# A nanobody against the Cyclobacterium regulator of nucleoside diphosphate kinase

A leucine in a surface loop was the landmark of this site on the regulator of nucleoside diphosphate kinase from Cyclobacterium: both CDR1 and CDR3 of the starting nanobody converged on it. All structures and outcomes here were computed, and none was measured at the bench.

Target sequence: MIPLIKTSDADAIFSTINELTPEEKTKEVRQLVSEIQHAKKVTDASMPRKVIQLNSYFEAKFEKNEQLIAMTLVLPKAADLEANRLSLFSPLGVALIGYKEGDRVEWPLPVGRRIIQILKVKNPETVPAS

Starting nanobody, numbered sequentially rather than by an antibody scheme: QGQLVESGGGLVQPGGSLRLSCADAGSFFDIFAMGWYRQAPGKERELVARITIDGSTNYADFVKGRFTISRDNAKSTLYLQMNSLKPEDTAMYYCAKLAFDYDSQEGAYWGQGTRVTVSA

In silico complex, binder last:
Amino acid sequence: MIPLIKTSDADAIFSTINELTPEEKTKEVRQLVSEIQHAKKVTDASMPRKVIQLNSYFEAKFEKNEQLIAMTLVLPKAADLEANRLSLFSPLGVALIGYKEGDRVEWPLPVGRRIIQILKVKNPETVPAS
Amino acid sequence: QGQLVESGGGLVQPGGSLRLSCADAGSFFDIFAMGWYRQAPGKERELVARITIDGSTNYADFVKGRFTISRDNAKSTLYLQMNSLKPEDTAMYYCAKLAFDYDSQEGAYWGQGTRVTVSA
């Protein structure tokens, strides 16, 4: 599967990466750069409505796990696990961006390969650049 | 979401040992860095130890050599082995699921804490 990334999200992500300290440029951040470079880029107007993007609420589960993940994907400055806001720069965030509702995503994690089933994606009707 | 439940705290004499446990009843323990923090009465919460997803560890200067952080991903449990305990180690100890792999507690998910008291 090839993920979809809208151009405004790609711009915001690279702008954030350019401001990172060397400590903050983790292997997940480097993997994210590679993912975006290989992703199909679409304009904001052409972005399908059920694709995980910045500020998406999503529900997912691991194939062999009954527990539901329900979180909102955000840039690192907005990350807050108590509020269920997941940093895009986390291993899970990198795995999910650009995939759509109903997708099964293979995730090569340090802890082992996982299959994630994306169950629900909810995006704002209009999303201003931030 | 996470539900972190710490245990293993208690009253111990100086020089004693305790093993703290933190069970993650929520999901996805193995994909987050984890940490132990402590807060003594009237003091700010401070890092004790942290462990990354790949098992790398960092310790606060005051606890190096006495405490060992570890994780068991199969049991979704974080541990802190505390040896050679001193009265200044008396505090509430918190388990944290960390938002970042680098040294930051911003955006972390916190457990309720377990009390450790070290007194003669």
């Amino acid at each position: 599967m090839i993920p979809l990334i809208k151009t405004s999200d790609a711009d915001a992500i690279f702008s954030t990466i350019n401001e990172l300290t060397p400590e903050e440029k983790t292997k997940e951040v480097r993997q994210l750069v590679s993912e975006i470079q290989h992703a199909k880029k679409v304009t904001d107007a052409s972005m399908p409505r059920k694709v995980i993007q910045l500020n998406s609420y999503f529900e997912a589960k691991f194939e062999k796990n009954e527990q539901l993940i329900a979180m909102t994907l955000v840039l690192p400055k907005a990350a807050d696990l108590e509020a269920n806001r997941l940093s895009l720069f986390s291993p899970l965030g990198v795995a999910l961006i650009g995939y759509k509702e109903g997708d099964r995503v293979e995730w090569p994690l340090p802890v082992g390969r996982r299959i994630i089933q994306i169950l629900k994606v909810k995006n704002p009707e209009t999303v201003p650049a931030s | 979401q996470g539900q972190l439940v710490e245990s293993g705290g208690g009253l111990v004499q100086p020089g004693g040992s305790l093993r703290l446990s933190c069970a993650d009843a929520g999901s996805f323990f193995d994909i987050f860095a984890m940490g132990w923090y402590r807060q003594a009465p009237g003091k700010e919460r401070e890092l004790v130890a942290r462990i990354t997803i790949d098992g790398s560890t960092n310790y606060a200067d005051f606890v190096k050599g006495r405490f060992t952080i570890s994780r068991d991903n199969a049991k979704s449990t974080l541990y802190l082995q505390m040896n050679s305990l001193k009265p200044e180690d008396t505090a509430m100890y918190y388990c944290a699921k960390l938002a970042f792999d680098y040294d930051s507690q911003e955006g972390a998910y916190w457990g309720q804490g377990t009390r450790v008291t070290v007194s003669a």

That leucine, target L81, lay against binder F32, K97 and A99 and shared a backbone hydrogen bond with binder G107. Elsewhere, CDR1 covered the target's hydrophobic F62, I69 and W107, while CDR3 reached its acidic E23, E24 and E28.

## CDR3 and the hydrophobic patch under CDR1

With F to W at position 100 and Y to E at position 102, both in CDR3, the binder was predicted to bind less tightly. Binder F100 had rested on target P76 and A79, and Y102 on target E23 and E24. The variant could not be placed reliably, so crowding by tryptophan and repulsion between glutamates were only plausible explanations. The starting design remained the parent sequence.

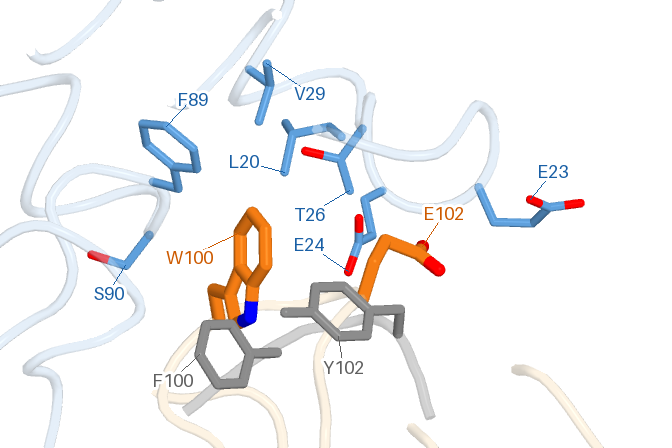
F to W at position 100 and Y to E at position 102 near target E23, E24 and F89, with old side chains gray, new ones orange and target residues blue. Each close-up shows one of several predicted models, with close polar atoms joined by dashes; the text counts only contacts that most of the models share.

Once L to S at position 98 and Y to P at position 102 were introduced, modelled binding loosened. Binder L98 had only grazed target L81, whereas the proline removed a packed ring and may have constrained CDR3. No dependable pose emerged, neither substitution could be blamed alone, and both were dropped.

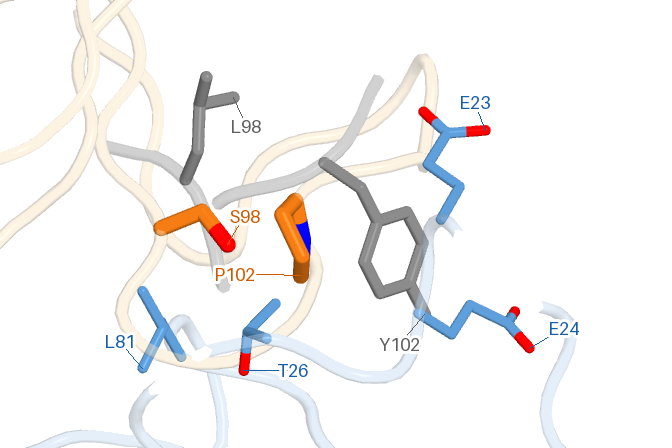
L to S at position 98 and Y to P at position 102, laid onto the parent's pose beside target E23, E24, T26 and L81.

When F to I at position 28 was paired with F to M at position 100, the target was predicted to be held more tightly. In CDR1, I28 kept the contacts with target F62 and I69 and added Q67. In CDR3, M100 stayed on target P76 and exchanged A79 for S87. Aliphatic side chains may have fitted better than rigid rings, although their contributions were not separated. Both entered the parent sequence.

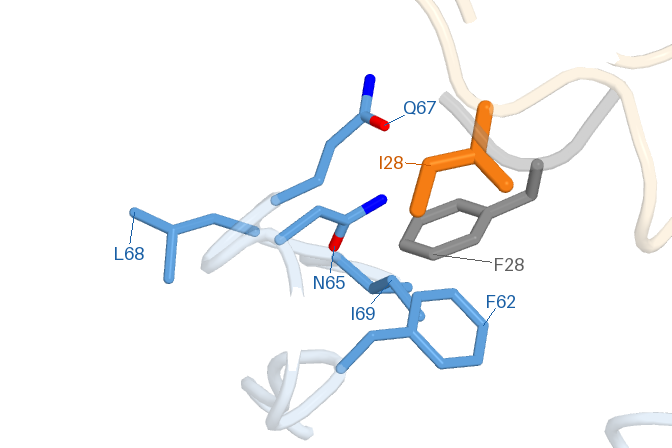
F to I at position 28, with target F62, Q67 and I69.

## CDR2 and the charged pair opposite

With D to L at position 54 and Y to W at position 109, predicted binding was far weaker. Binder D54, in CDR2, had formed a salt bridge with target K27 and touched P110, while Y109, in CDR3, had leaned on target L81 and E82. Either the lost charge or the larger ring could have been responsible, but the variant had no trustworthy pose and was discarded.

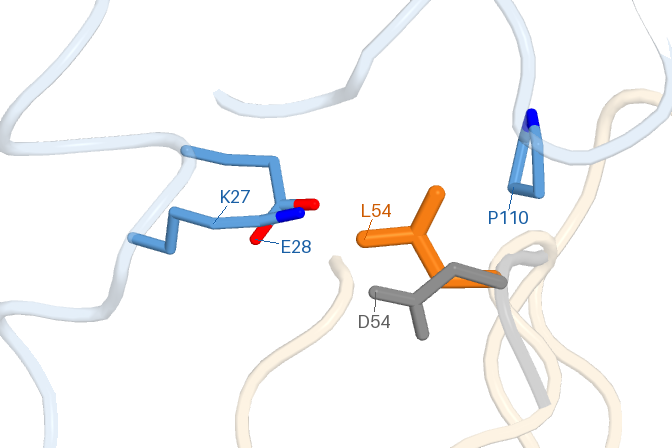
D to L at position 54, with target K27, E28 and P110.

Once S to R at position 56 was made, the binder gripped more tightly in the prediction. The CDR2 serine had had no persistent partner. Arginine reached along target K27 to form a salt bridge with E28, which presumably outweighed the proximity of two positive charges. Binder Y102 also gained a contact with target L20. R56 was carried forward.

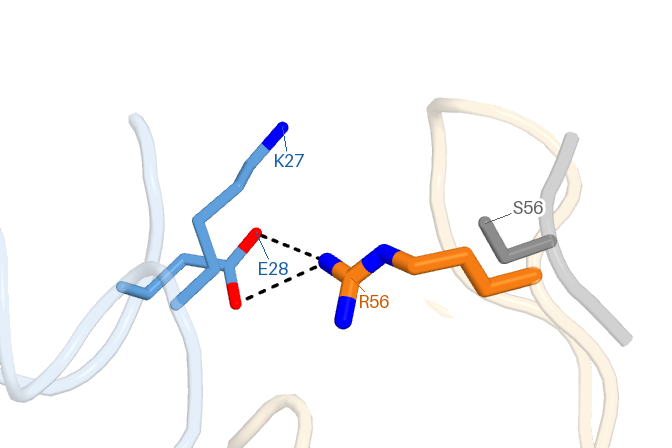
S to R at position 56, with target K27 and E28.

## The middle of CDR3

When M to E at position 100 came with Y to L at position 102, the computed hold on the target weakened. Binder E100 retained target P76 and S87, adding a hydrogen bond to S87 and packing against F89. However, Y102 had spanned target L20, E24, V29 and F89, and leucine reached only E24 and T26. Binder A99 also left target L81. Lost aromatic packing or the cost of burying a carboxylate might explain the result, and neither substitution was kept.

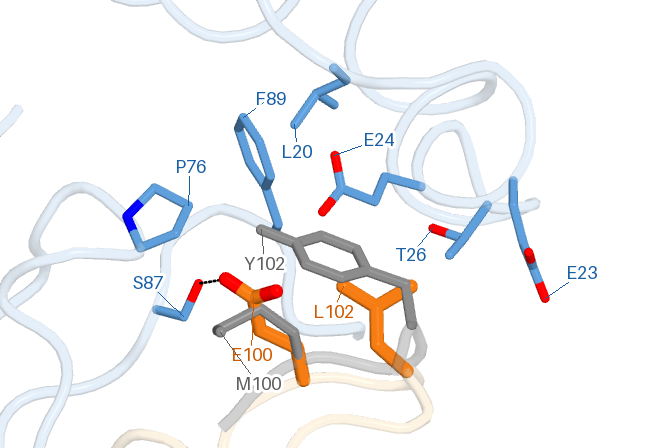
M to E at position 100 and Y to L at position 102, with target E24, T26, P76, S87 and F89.

With D to N at position 101, the binder was expected to bind less tightly. Asparagine removed a like-charge pairing with target E28, kept the packing on E28 and P91, touched T26 and hydrogen-bonded to the backbone of F89. Binder M100 did lose target S87, but these mostly favorable changes did not readily explain the decline. The aspartate stayed.

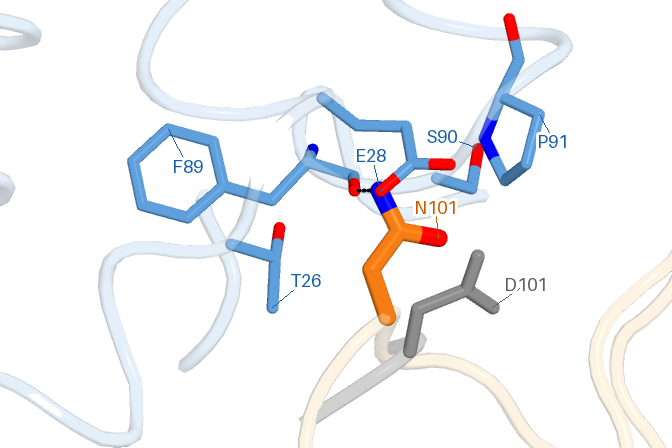
D to N at position 101, with target T26, E28, F89 and P91.

Once Y to R at position 102 was introduced, modelled binding was looser. Arginine formed a salt bridge with target E24 and touched T26, but gave up L20, V29 and F89. Binder R56 also lost its bridge to target E28. The new ion pair apparently did not repay those losses, and the parent sequence kept its tyrosine.

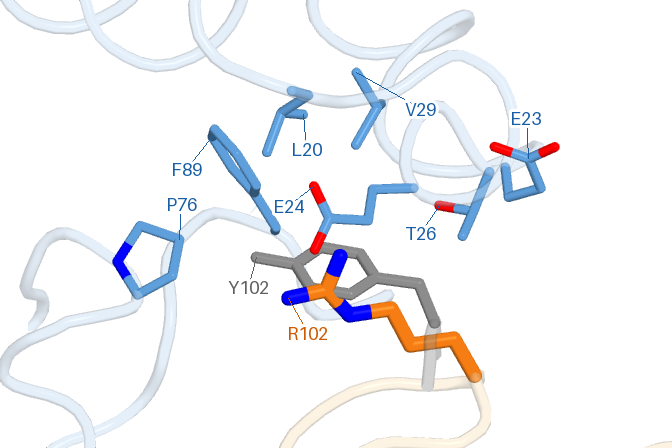
Y to R at position 102, with target L20, E24, V29 and F89.

## The flanks of CDR3

When K to A at position 97 was combined with E to S at position 106, the target was predicted to be held far more weakly. Binder K97 had lain against target L81, while E106 had merely brushed target P76 and K77. Removing the lysine's long aliphatic stem may have uncovered L81, but there was no reliable pose, and the effects could not be separated. Both substitutions were set aside.

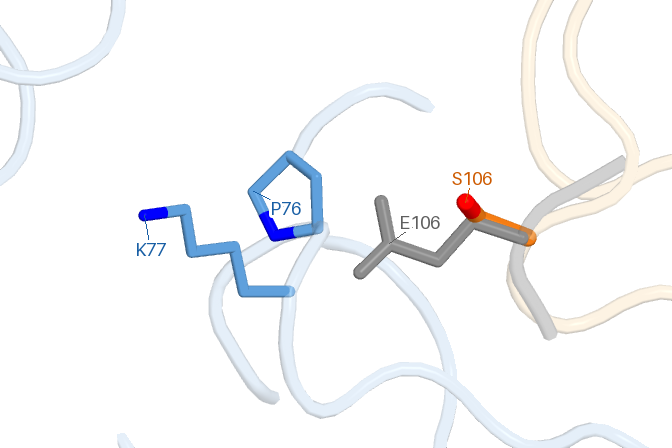
E to S at position 106, laid onto the parent's pose beside target P76 and K77.

With E to I at position 106, computed binding tightened. Isoleucine settled against target K77, which the glutamate had hardly engaged despite its opposite charge, and binder M100 gained target F89. A lysine offers a run of methylene groups as well as a charge, and these probably suited a nonpolar partner. I106 joined the parent sequence.

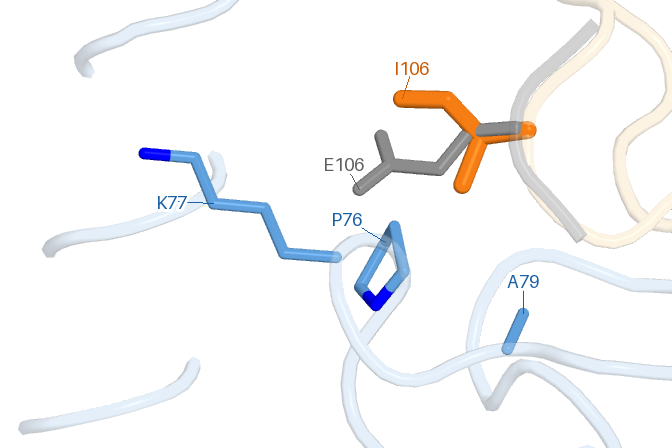
E to I at position 106, with target P76, K77 and A79.

## The surface around target E24

Once Y to S at position 102 was made, the binder was predicted to bind more loosely. In this parent the tyrosine touched target E24, T26, V29 and F89, of which serine kept only E24. Binder R50 gained a salt bridge with target E23, but binder D103 came close to the same acid. Binder M100 also lost target S87, and D101 lost its packing on target E28 and P91, suggesting that the ring had helped seat the loop. The variant was dropped.

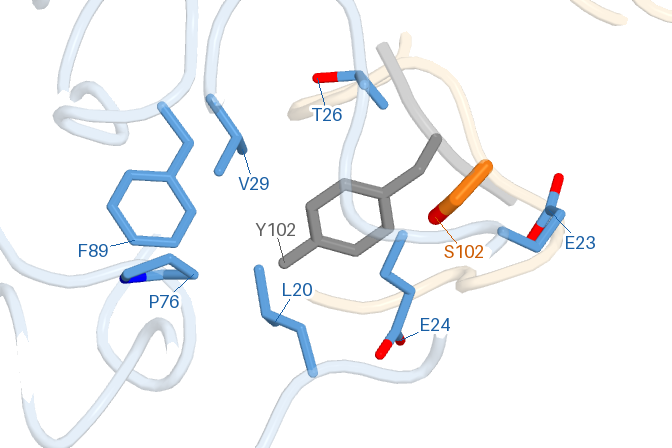
Y to S at position 102, with target E23, E24, V29 and F89.

When Y to E at position 102 was tried alone, the modelled hold became far weaker. The tyrosine's packing disappeared, a negative charge sat beside target E24, and binder M100 lost target F89. Repulsion on top of lost packing would explain why this cost more than serine had. Y102 was retained.

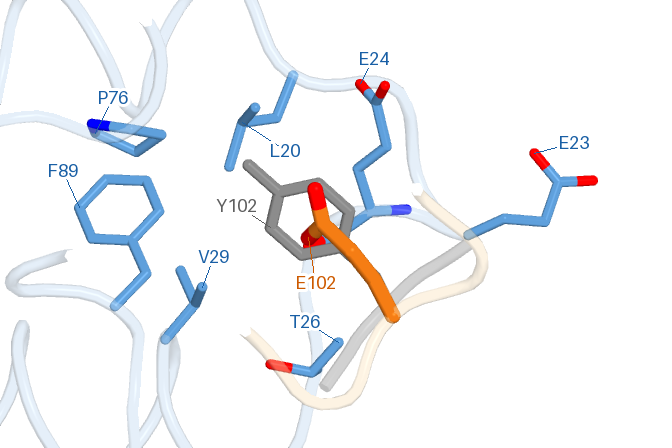
Y to E at position 102, with target E24, T26, V29 and F89.

## CDR1 and the contact at target K77

With F to R at position 32, the binder was expected to bind far less tightly. This CDR1 phenylalanine had rested against target L81. The variant found no convincing placement and was not kept; a charged group was probably ill suited to such nonpolar surroundings.

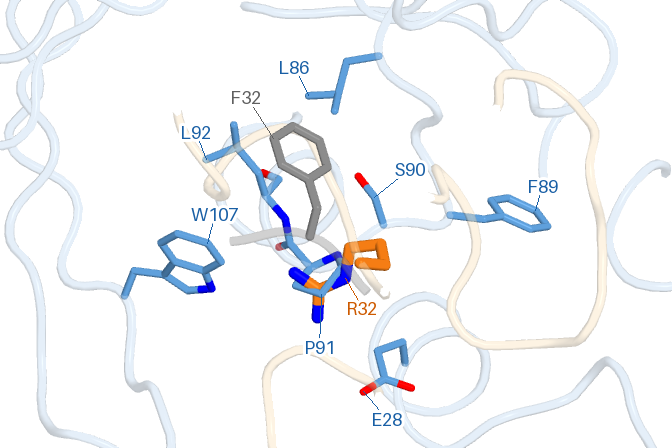
F to R at position 32, laid onto the parent's pose near target L86, F89, P91 and W107.

Once I to V at position 106 was introduced, predicted binding was much as before. Valine still met target K77, so a smaller branched side chain seemed sufficient, although binder I28 lost target F62 and binder Y102 lost target V29. The parent sequence kept isoleucine.

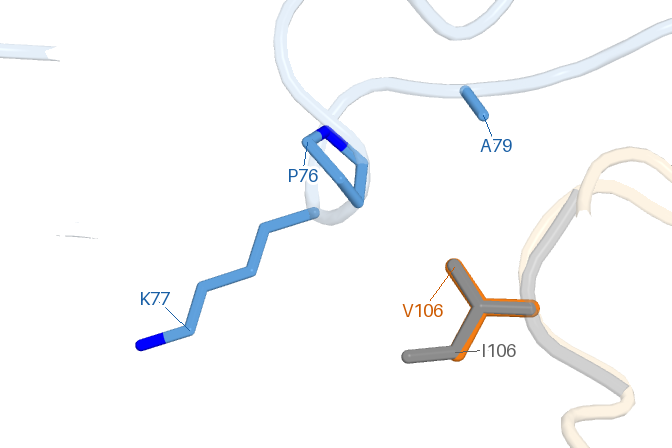
I to V at position 106, with target P76, K77 and A79.

When D to T at position 30 was made in CDR1, the target was held about equally tightly in the model. A hydrogen bond to target R114 replaced the salt bridge, suggesting that a neutral polar partner would serve. Binder D101 gained a backbone hydrogen bond with target F89 and packing on S90, while binder M100 and Y102 lost target F89 and V29, respectively. D30 stayed.

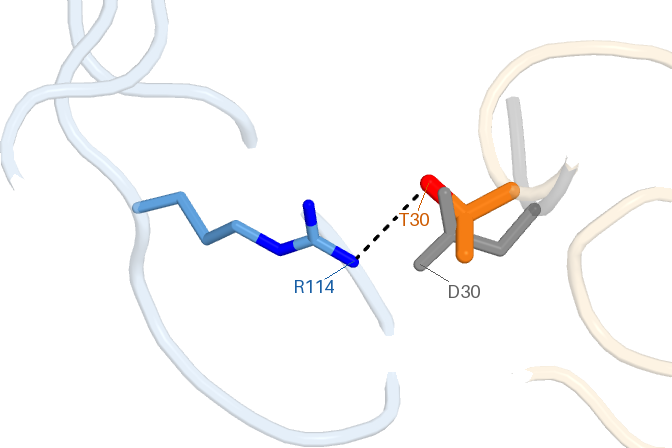
D to T at position 30, with target R114.

## The interface as a whole

The best design carried F to I at position 28, S to R at position 56, F to M at position 100 and E to I at position 106. It was predicted to bind far better than the starting nanobody, with moderate confidence in the modelled interface.

Final sequence: QGQLVESGGGLVQPGGSLRLSCADAGSIFDIFAMGWYRQAPGKERELVARITIDGRTNYADFVKGRFTISRDNAKSTLYLQMNSLKPEDTAMYYCAKLAMDYDSQIGAYWGQGTRVTVSA

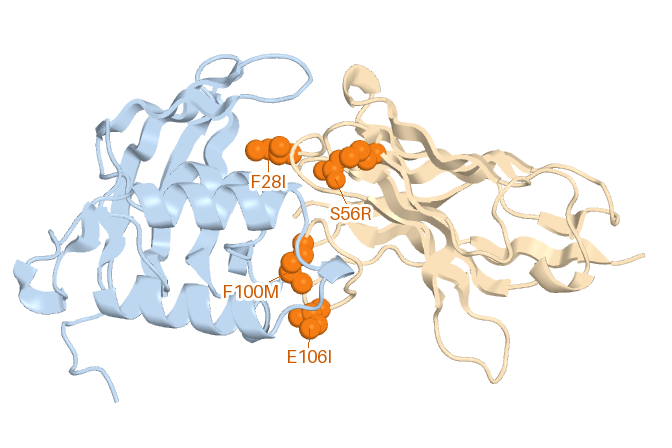
The whole final complex, with the target pale blue, the binder pale orange and side chains that differ from the start as orange spheres.

The predictions favored a binder that enclosed target L81 with F32, K97, A99 and Y109, supported by the G107 backbone hydrogen bond. They favored tyrosine at binder position 102, reaching target V29 and F89, along with arginine at 56 for target E28 and a branched hydrophobic residue at 106 for target K77. Isoleucine at 28 and methionine at 100 were favored as a pair, while position 30 accepted either aspartate or threonine opposite target R114.

The clearest things to avoid in the binder were arginine at 32 and glutamate at 102, followed by serine or arginine at 102 and asparagine at 101. Substitutions at 54, 97 and 109 also accompanied large predicted losses, but only in paired variants, so the case for keeping each of those residues was less direct.